# Designing an antibody against a Shewanella PepSY domain-containing protein

The target, a PepSY domain-containing protein from Shewanella: MHAGPFAKPERTTQGQEAKLKVRSGDEAARLVKQAYGGKVLRVQSVKVNGNPGYRVKLLQDSGRIVYVSVDARSGRLQAN

The starting antibody Fv, numbered sequentially along its heavy (H:) and light (L:) chains: VH: EVQLVESGPSLVKPSQTLSLTCSVTGDSSTDININWIRKFPGNKLEFMGYIFYSGIIFYKPSLKSRISITRDTSKNQYFLQLNSVTAEDTATYYCARNYESPDEPLDLIVYWGQGTSVTVSS VL: DIQMTQTTSSLSASLGDGITISCRASQDIDSNLNWYQQKPDGTVKLLIYYASNLLSGVPSRFSGSGSGTDYSLTISNLEQEDIATYFCQQSYILPYTFGGGTKLEIK

Computed backbone of the complex, before any changes:
Amino acid sequence: MHAGPFAKPERTTQGQEAKLKVRSGDEAARLVKQAYGGKVLRVQSVKVNGNPGYRVKLLQDSGRIVYVSVDARSGRLQAN
Amino acid sequence: EVQLVESGPSLVKPSQTLSLTCSVTGDSSTDININWIRKFPGNKLEFMGYIFYSGIIFYKPSLKSRISITRDTSKNQYFLQLNSVTAEDTATYYCARNYESPDEPLDLIVYWGQGTSVTVSS
Amino acid sequence: DIQMTQTTSSLSASLGDGITISCRASQDIDSNLNWYQQKPDGTVKLLIYYASNLLSGVPSRFSGSGSGTDYSLTISNLEQEDIATYFCQQSYILPYTFGGGTKLEIK
């Protein structure tokens, strides 16, 4: 099976001349870990509010698995 | 089609180490997450541990002193070791693969192996 | 650890009937509740995720409901293939935990 039951989002804003505050998945992971603690389990490139962005999967010390969206243009983090 | 097959001994003596292999086929994804789950006589299910594709592992705290989960990503094989077994470890052991939706941030246990029955007895 | 309770261990019903299986969590799990079916041959399938979402390919006669600590699986218009044991599972906090199961028999 090449893909699961769901397809990855399209890359709709990559290559635009817009300035990005968050420029890599590694940077997104560091920002999320700094803000929320825990262990980063995965970083996916996704569209966030129509912008390039990341979804960071995080294992919190409590045992909760949470997802944090990162808008790469604005640098904004939002827990889901 | 994604398939998971558990393999290993069906009989293990008390105080020994139970070693099981989960072989994953039909899955070309690089983001494979694997849970180990067992079903006791009487149909109770127990989550044992969860290895994420990143290599991070979560062990159920009550098992943490006895359990080890490892993998060989080149062979898509995942391994469970349970040390110092007793009759209470008699169960059917499953490996199960999670799947994540790119559109919904959910971590779902979707694909289960057939299970392998292990008896711990003298 | 979060305790998951299915107080009914066994149900018997007739073809065409509807049944409801209850599951209670020892604390609020914010709808992070999944339902599994295990057939007599041992095959396990995910049916419902996040309390009420039907996995693709699962017949629409299955439905889930609930919130907080109380959840239910409903099967309408029972068919022979529905003979199975049904387990709830919370995915709110690791370690994941399962209910004790409810075995469904068709009389």

All structures and binding effects here are computed, and only experiments could confirm them.

1. H:Tyr53 packs against the target's Arg42, while H:Glu100 forms salt bridges with its Arg42 and Lys57 and a hydrogen bond with Tyr67. Are H:Tyr53→Met and H:Glu100→Lys a good or bad idea for binding? A bad idea: predicted binding drops sharply, and no reliable pose emerges. Lysine probably repels the two basic residues, though either replacement could contribute.

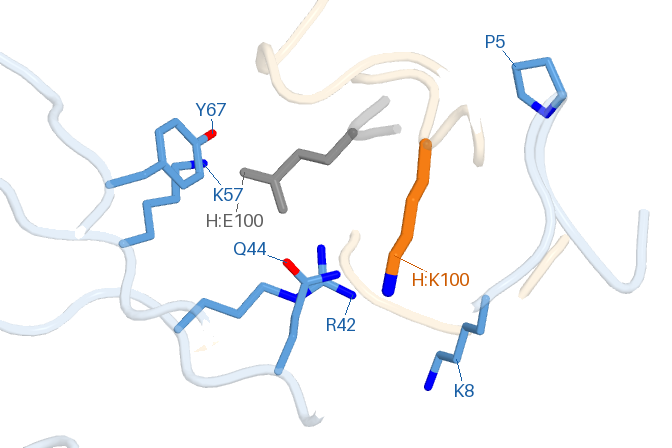
H:Glu100→Lys laid onto the parent pose near the target's Arg42, Lys57 and Tyr67, with the old side chain gray, the new one orange and target residues blue. Each close-up shows one of several predicted models, with close polar atoms joined by dashes; the description keeps to bonds found in a majority of the models.

2. L:Ile93 rests against the target's Gly63 and Arg64. How does L:Ile93→Thr rate? Most likely neutral for predicted binding. Threonine hydrogen-bonds to the target's backbone at Ser62 and Gly63, while H:Glu100 loses its bond to Tyr67. Gains and losses may cancel, and the parent sequence stays.

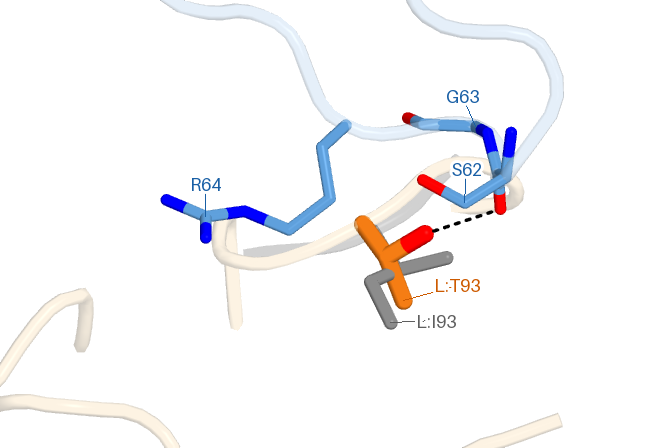
L:Ile93→Thr beside the target's Ser62, Gly63 and Arg64.

3. H:Asp27 has no lasting target contact, while H:Asp107 packs against the target's Lys57 and pairs with its charge. Do H:Asp27→His and H:Asp107→Ser reduce affinity? Yes, predicted affinity falls, and the pose becomes uncertain. Losing the salt bridge is the likelier cause, though the replacements are not tested separately.

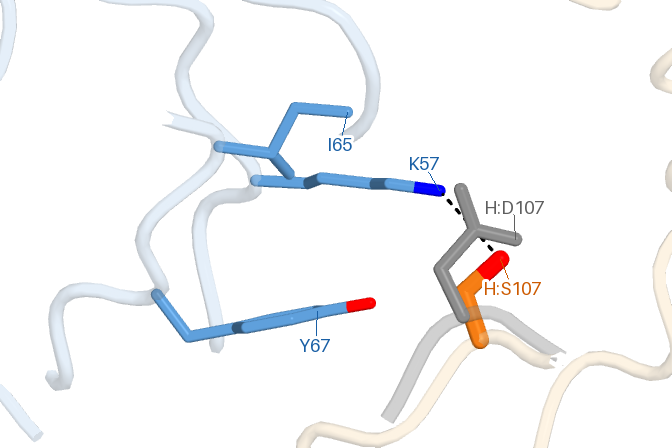
H:Asp107→Ser near the target's Lys57, Ile65 and Tyr67.

4. H:Asp31 forms a salt bridge with the target's Arg42, and H:Glu100 engages Arg42, Lys57 and Tyr67. After H:Asp31→Glu and H:Glu100→Asp, does the binder attach better? Yes, it is predicted to. The salt bridges persist, H:Asp100 adds packing against Tyr67, and H:Asp107 now touches Ile65. The altered side-chain lengths may fit the same charges more snugly. Both replacements enter the parent sequence and share the credit.

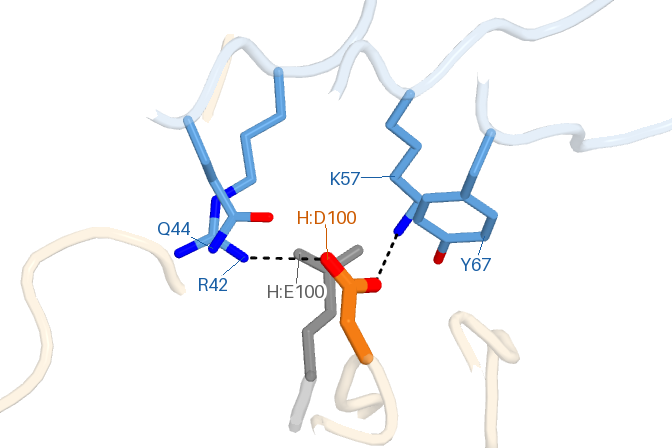
H:Glu100→Asp among the target's Arg42, Lys57 and Tyr67.

5. H:Asp100 pairs with the target's Arg42 and Lys57, and H:Asp107 with Lys57. Briefly, what do H:Asp100→Ser and H:Asp107→Tyr do to binding? They severely impair it in the prediction, leaving no dependable pose. Removing both acids probably strands Lys57 without a partner, and tyrosine may also crowd the site.

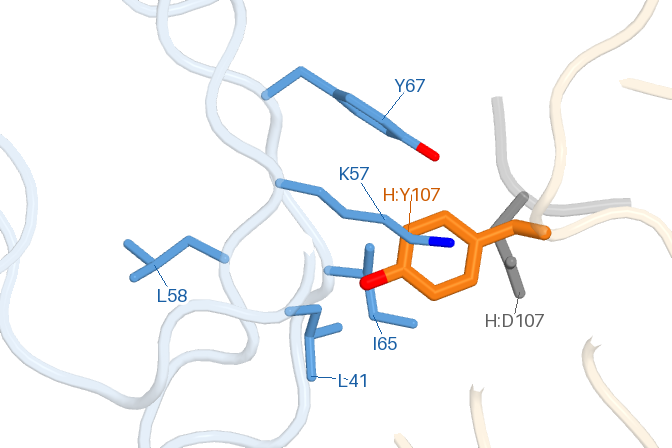
H:Asp107→Tyr laid onto the parent pose near the target's Lys57, Ile65 and Tyr67.

6. H:Pro105 lies against the target's Arg55 and Tyr67, while H:Asp107 contacts Lys57 and Ile65. Is binding lower or higher after H:Pro105→Asp and H:Asp107→Glu? Neither; computed binding is essentially the same. H:Asp105 gains a salt bridge with Arg55, and H:Glu107 keeps the old contacts. However, the pose shifts and H:Asp100 loses Tyr67, perhaps offsetting the gain. Neither replacement is kept.

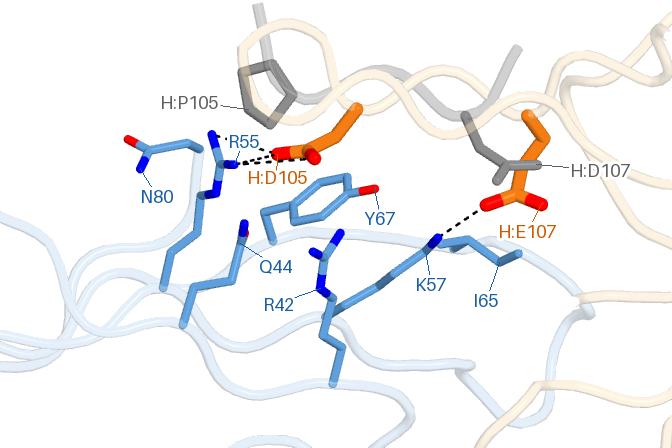
H:Pro105→Asp and H:Asp107→Glu near the target's Arg55, Lys57, Ile65 and Tyr67.

7. H:Tyr50 grazes the target's Lys57 and Ile65, while L:Tyr92 packs against and hydrogen-bonds to Arg64. Are H:Tyr50→Asp and L:Tyr92→Phe a good idea? No, modelled binding drops steeply, with no convincing pose. One replacement removes a ring that may support the binding loops, and the other a hydrogen-bonding hydroxyl. This variant cannot separate their effects.

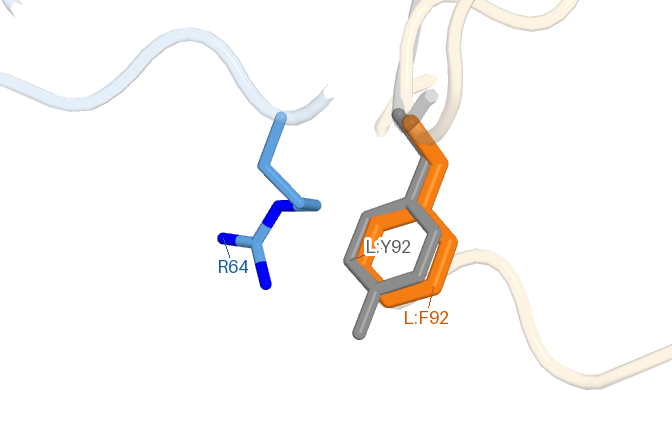
L:Tyr92→Phe laid onto the parent pose beside the target's Arg64.

8. L:Leu94 packs against the target's Gly63 and Ile65 and makes a backbone-to-backbone hydrogen bond with Gly63. How would you rate L:Leu94→Gly? Most likely very harmful to predicted binding, and the pose is unresolved. Glycine offers no side chain for packing, and its flexibility may loosen the backbone bond.

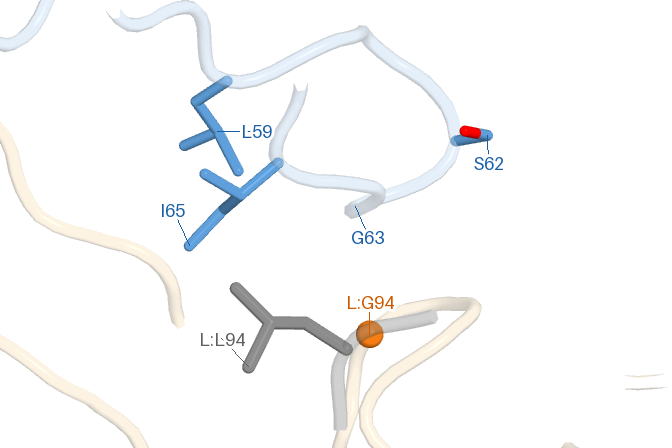
L:Leu94→Gly near the target's Leu59, Gly63 and Ile65.

9. L:Leu94 sits against the target's Gly63 and Ile65, and L:Tyr96 just brushes Ile65. Do L:Leu94→Arg and L:Tyr96→Phe reduce affinity? Yes, predicted affinity falls greatly, and no pose can be trusted. A long, charged arginine probably suits this nonpolar patch poorly, although the lost tyrosine hydroxyl could also matter.

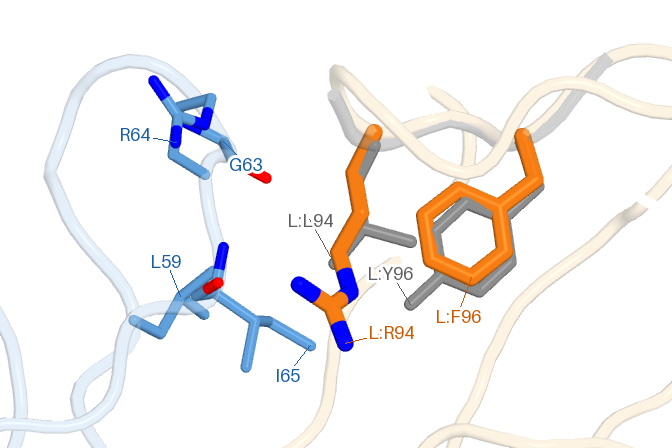
L:Leu94→Arg and L:Tyr96→Phe laid onto the parent pose near the target's Leu59, Gly63, Arg64 and Ile65.

10. H:Asp100 engages the target's Arg42, Lys57 and Tyr67, while L:Leu94 covers Gly63 and Ile65. Does the binder attach better after H:Asp100→Pro and L:Leu94→Ile? No, it is expected to attach far less well, and the model finds no reliable pose. Proline removes the charge and constrains the loop, which could suffice, so isoleucine's own effect remains unknown.

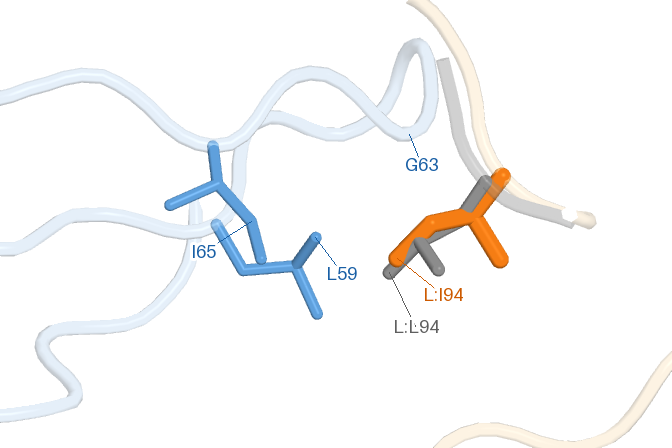
L:Leu94→Ile laid onto the parent pose near the target's Leu59, Gly63 and Ile65.

11. H:Phe52 packs against the target's Leu41 and Ile65. In brief, how does H:Phe52→Val affect binding? It greatly impairs predicted binding and leaves the pose in doubt. Valine is still hydrophobic, but probably too small to span both residues as the ring does.

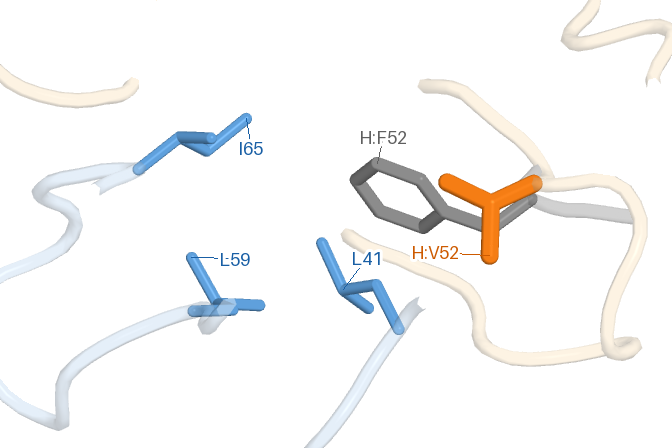
H:Phe52→Val laid onto the parent pose near the target's Leu41, Leu59 and Ile65.

12. H:Asn33 makes only glancing contact with the target's Lys57. Is binding lower or higher after H:Asn33→Asp? Much higher, the model predicts. Aspartate forms salt bridges with both Arg42 and Lys57, and H:Ser54 now packs against Leu41. Adding charge with almost no change in shape probably complements the basic pair without straining the fit. This variant becomes the parent sequence.

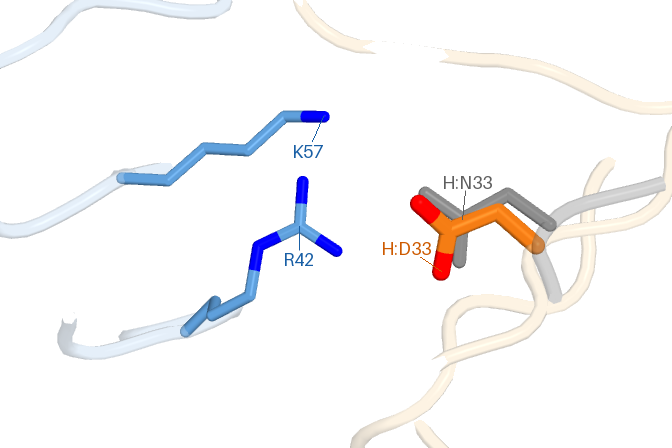
H:Asn33→Asp beside the target's Arg42 and Lys57.

13. H:Pro102 has no persistent target contact in this parent. Is H:Pro102→Tyr a good or bad idea? Neither, really: predicted binding holds steady. Tyrosine packs against the target's Lys8, Pro9, Gln44 and Arg55, and its backbone hydrogen-bonds to Arg55. H:Ser101 and H:Leu106 gain contacts too. The contacts do not explain the lack of improvement, and the parent stays.

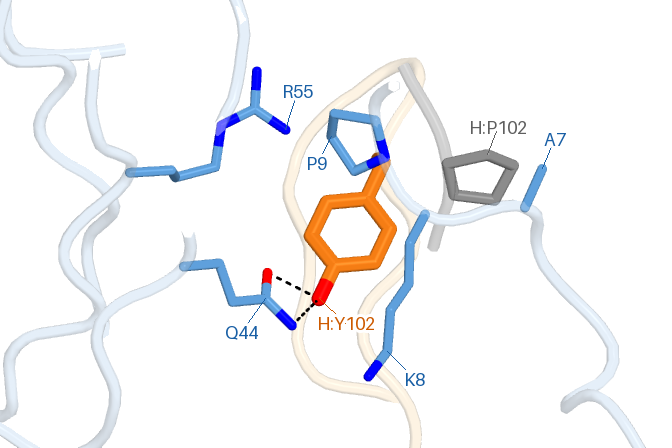
H:Pro102→Tyr near the target's Lys8, Pro9, Gln44 and Arg55, with the parent laid onto the new pose.

14. H:Asp100 still contacts the target's Arg42, Lys57 and Tyr67. How does H:Asp100→Gly rate? Most likely very harmful to computed binding. Glycine holds no steady contact, the pose shifts, and H:Asp107 loses a backbone hydrogen bond to Tyr67. The acid at H:100 appears to anchor the loop, even with H:Asp33 present.

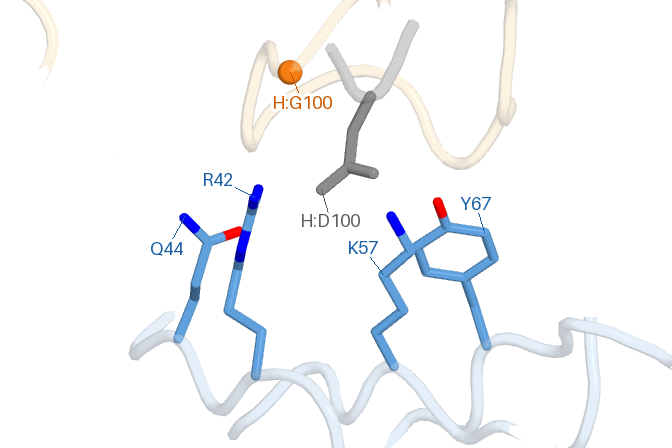
H:Asp100→Gly near the target's Arg42, Lys57 and Tyr67.

15. H:Ser54 touches the target's Leu41, and L:Tyr92 meets Arg64 through packing and hydrogen bonds. Do H:Ser54→Gly and L:Tyr92→Phe reduce affinity? No, predicted affinity is about unchanged, and the parent stays. Glycine only skims Leu41, while phenylalanine keeps the packing and backbone bond to Arg64. H:Glu31, H:Asp33 and H:Asp100 all lose their salt bridges to Arg42, so the contacts leave the result unexplained. Tolerance of phenylalanine here suggests that H:Tyr50→Asp is the larger problem in variant 7.

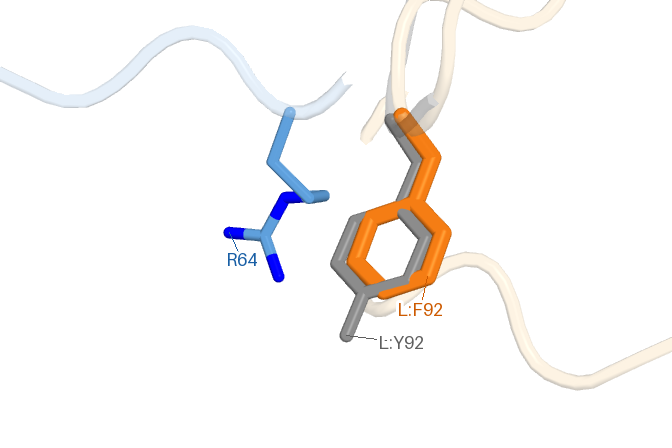
L:Tyr92→Phe beside the target's Arg64.

The best design overall is variant 12, which carries H:Asp31→Glu, H:Asn33→Asp and H:Glu100→Asp. It has a confidently modelled interface and is predicted to bind far better than the starting antibody.

Its sequence: VH: EVQLVESGPSLVKPSQTLSLTCSVTGDSSTEIDINWIRKFPGNKLEFMGYIFYSGIIFYKPSLKSRISITRDTSKNQYFLQLNSVTAEDTATYYCARNYDSPDEPLDLIVYWGQGTSVTVSS VL: DIQMTQTTSSLSASLGDGITISCRASQDIDSNLNWYQQKPDGTVKLLIYYASNLLSGVPSRFSGSGSGTDYSLTISNLEQEDIATYFCQQSYILPYTFGGGTKLEIK

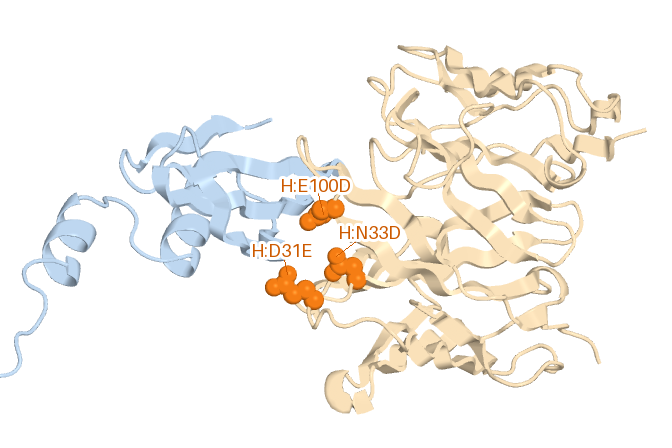
The whole final complex, with the target pale blue, the binder pale orange and the side chains that differ from the start as orange spheres.

The predictions favor a cluster of acids facing the target's Arg42 and Lys57: glutamate at H:31 and aspartate at H:33, H:100 and H:107, with glutamate apparently tolerated at the last. Single replacements support H:Asp33 and H:Asp100 most directly. They also favor sizeable hydrophobic side chains, with H:Phe52 against the target's Leu41 and Ile65, and L:Leu94 against Gly63 and Ile65. A ring at L:92 covers Arg64, seemingly without needing its hydroxyl, while L:93 and H:102 allow some variation.

The predictions argue against removing or reversing the charge at H:100, shrinking H:Phe52 or L:Leu94, and, less certainly, losing the acid at H:107 or the ring at H:50. Extra contacts around the target's Arg55 bring no clear predicted gain.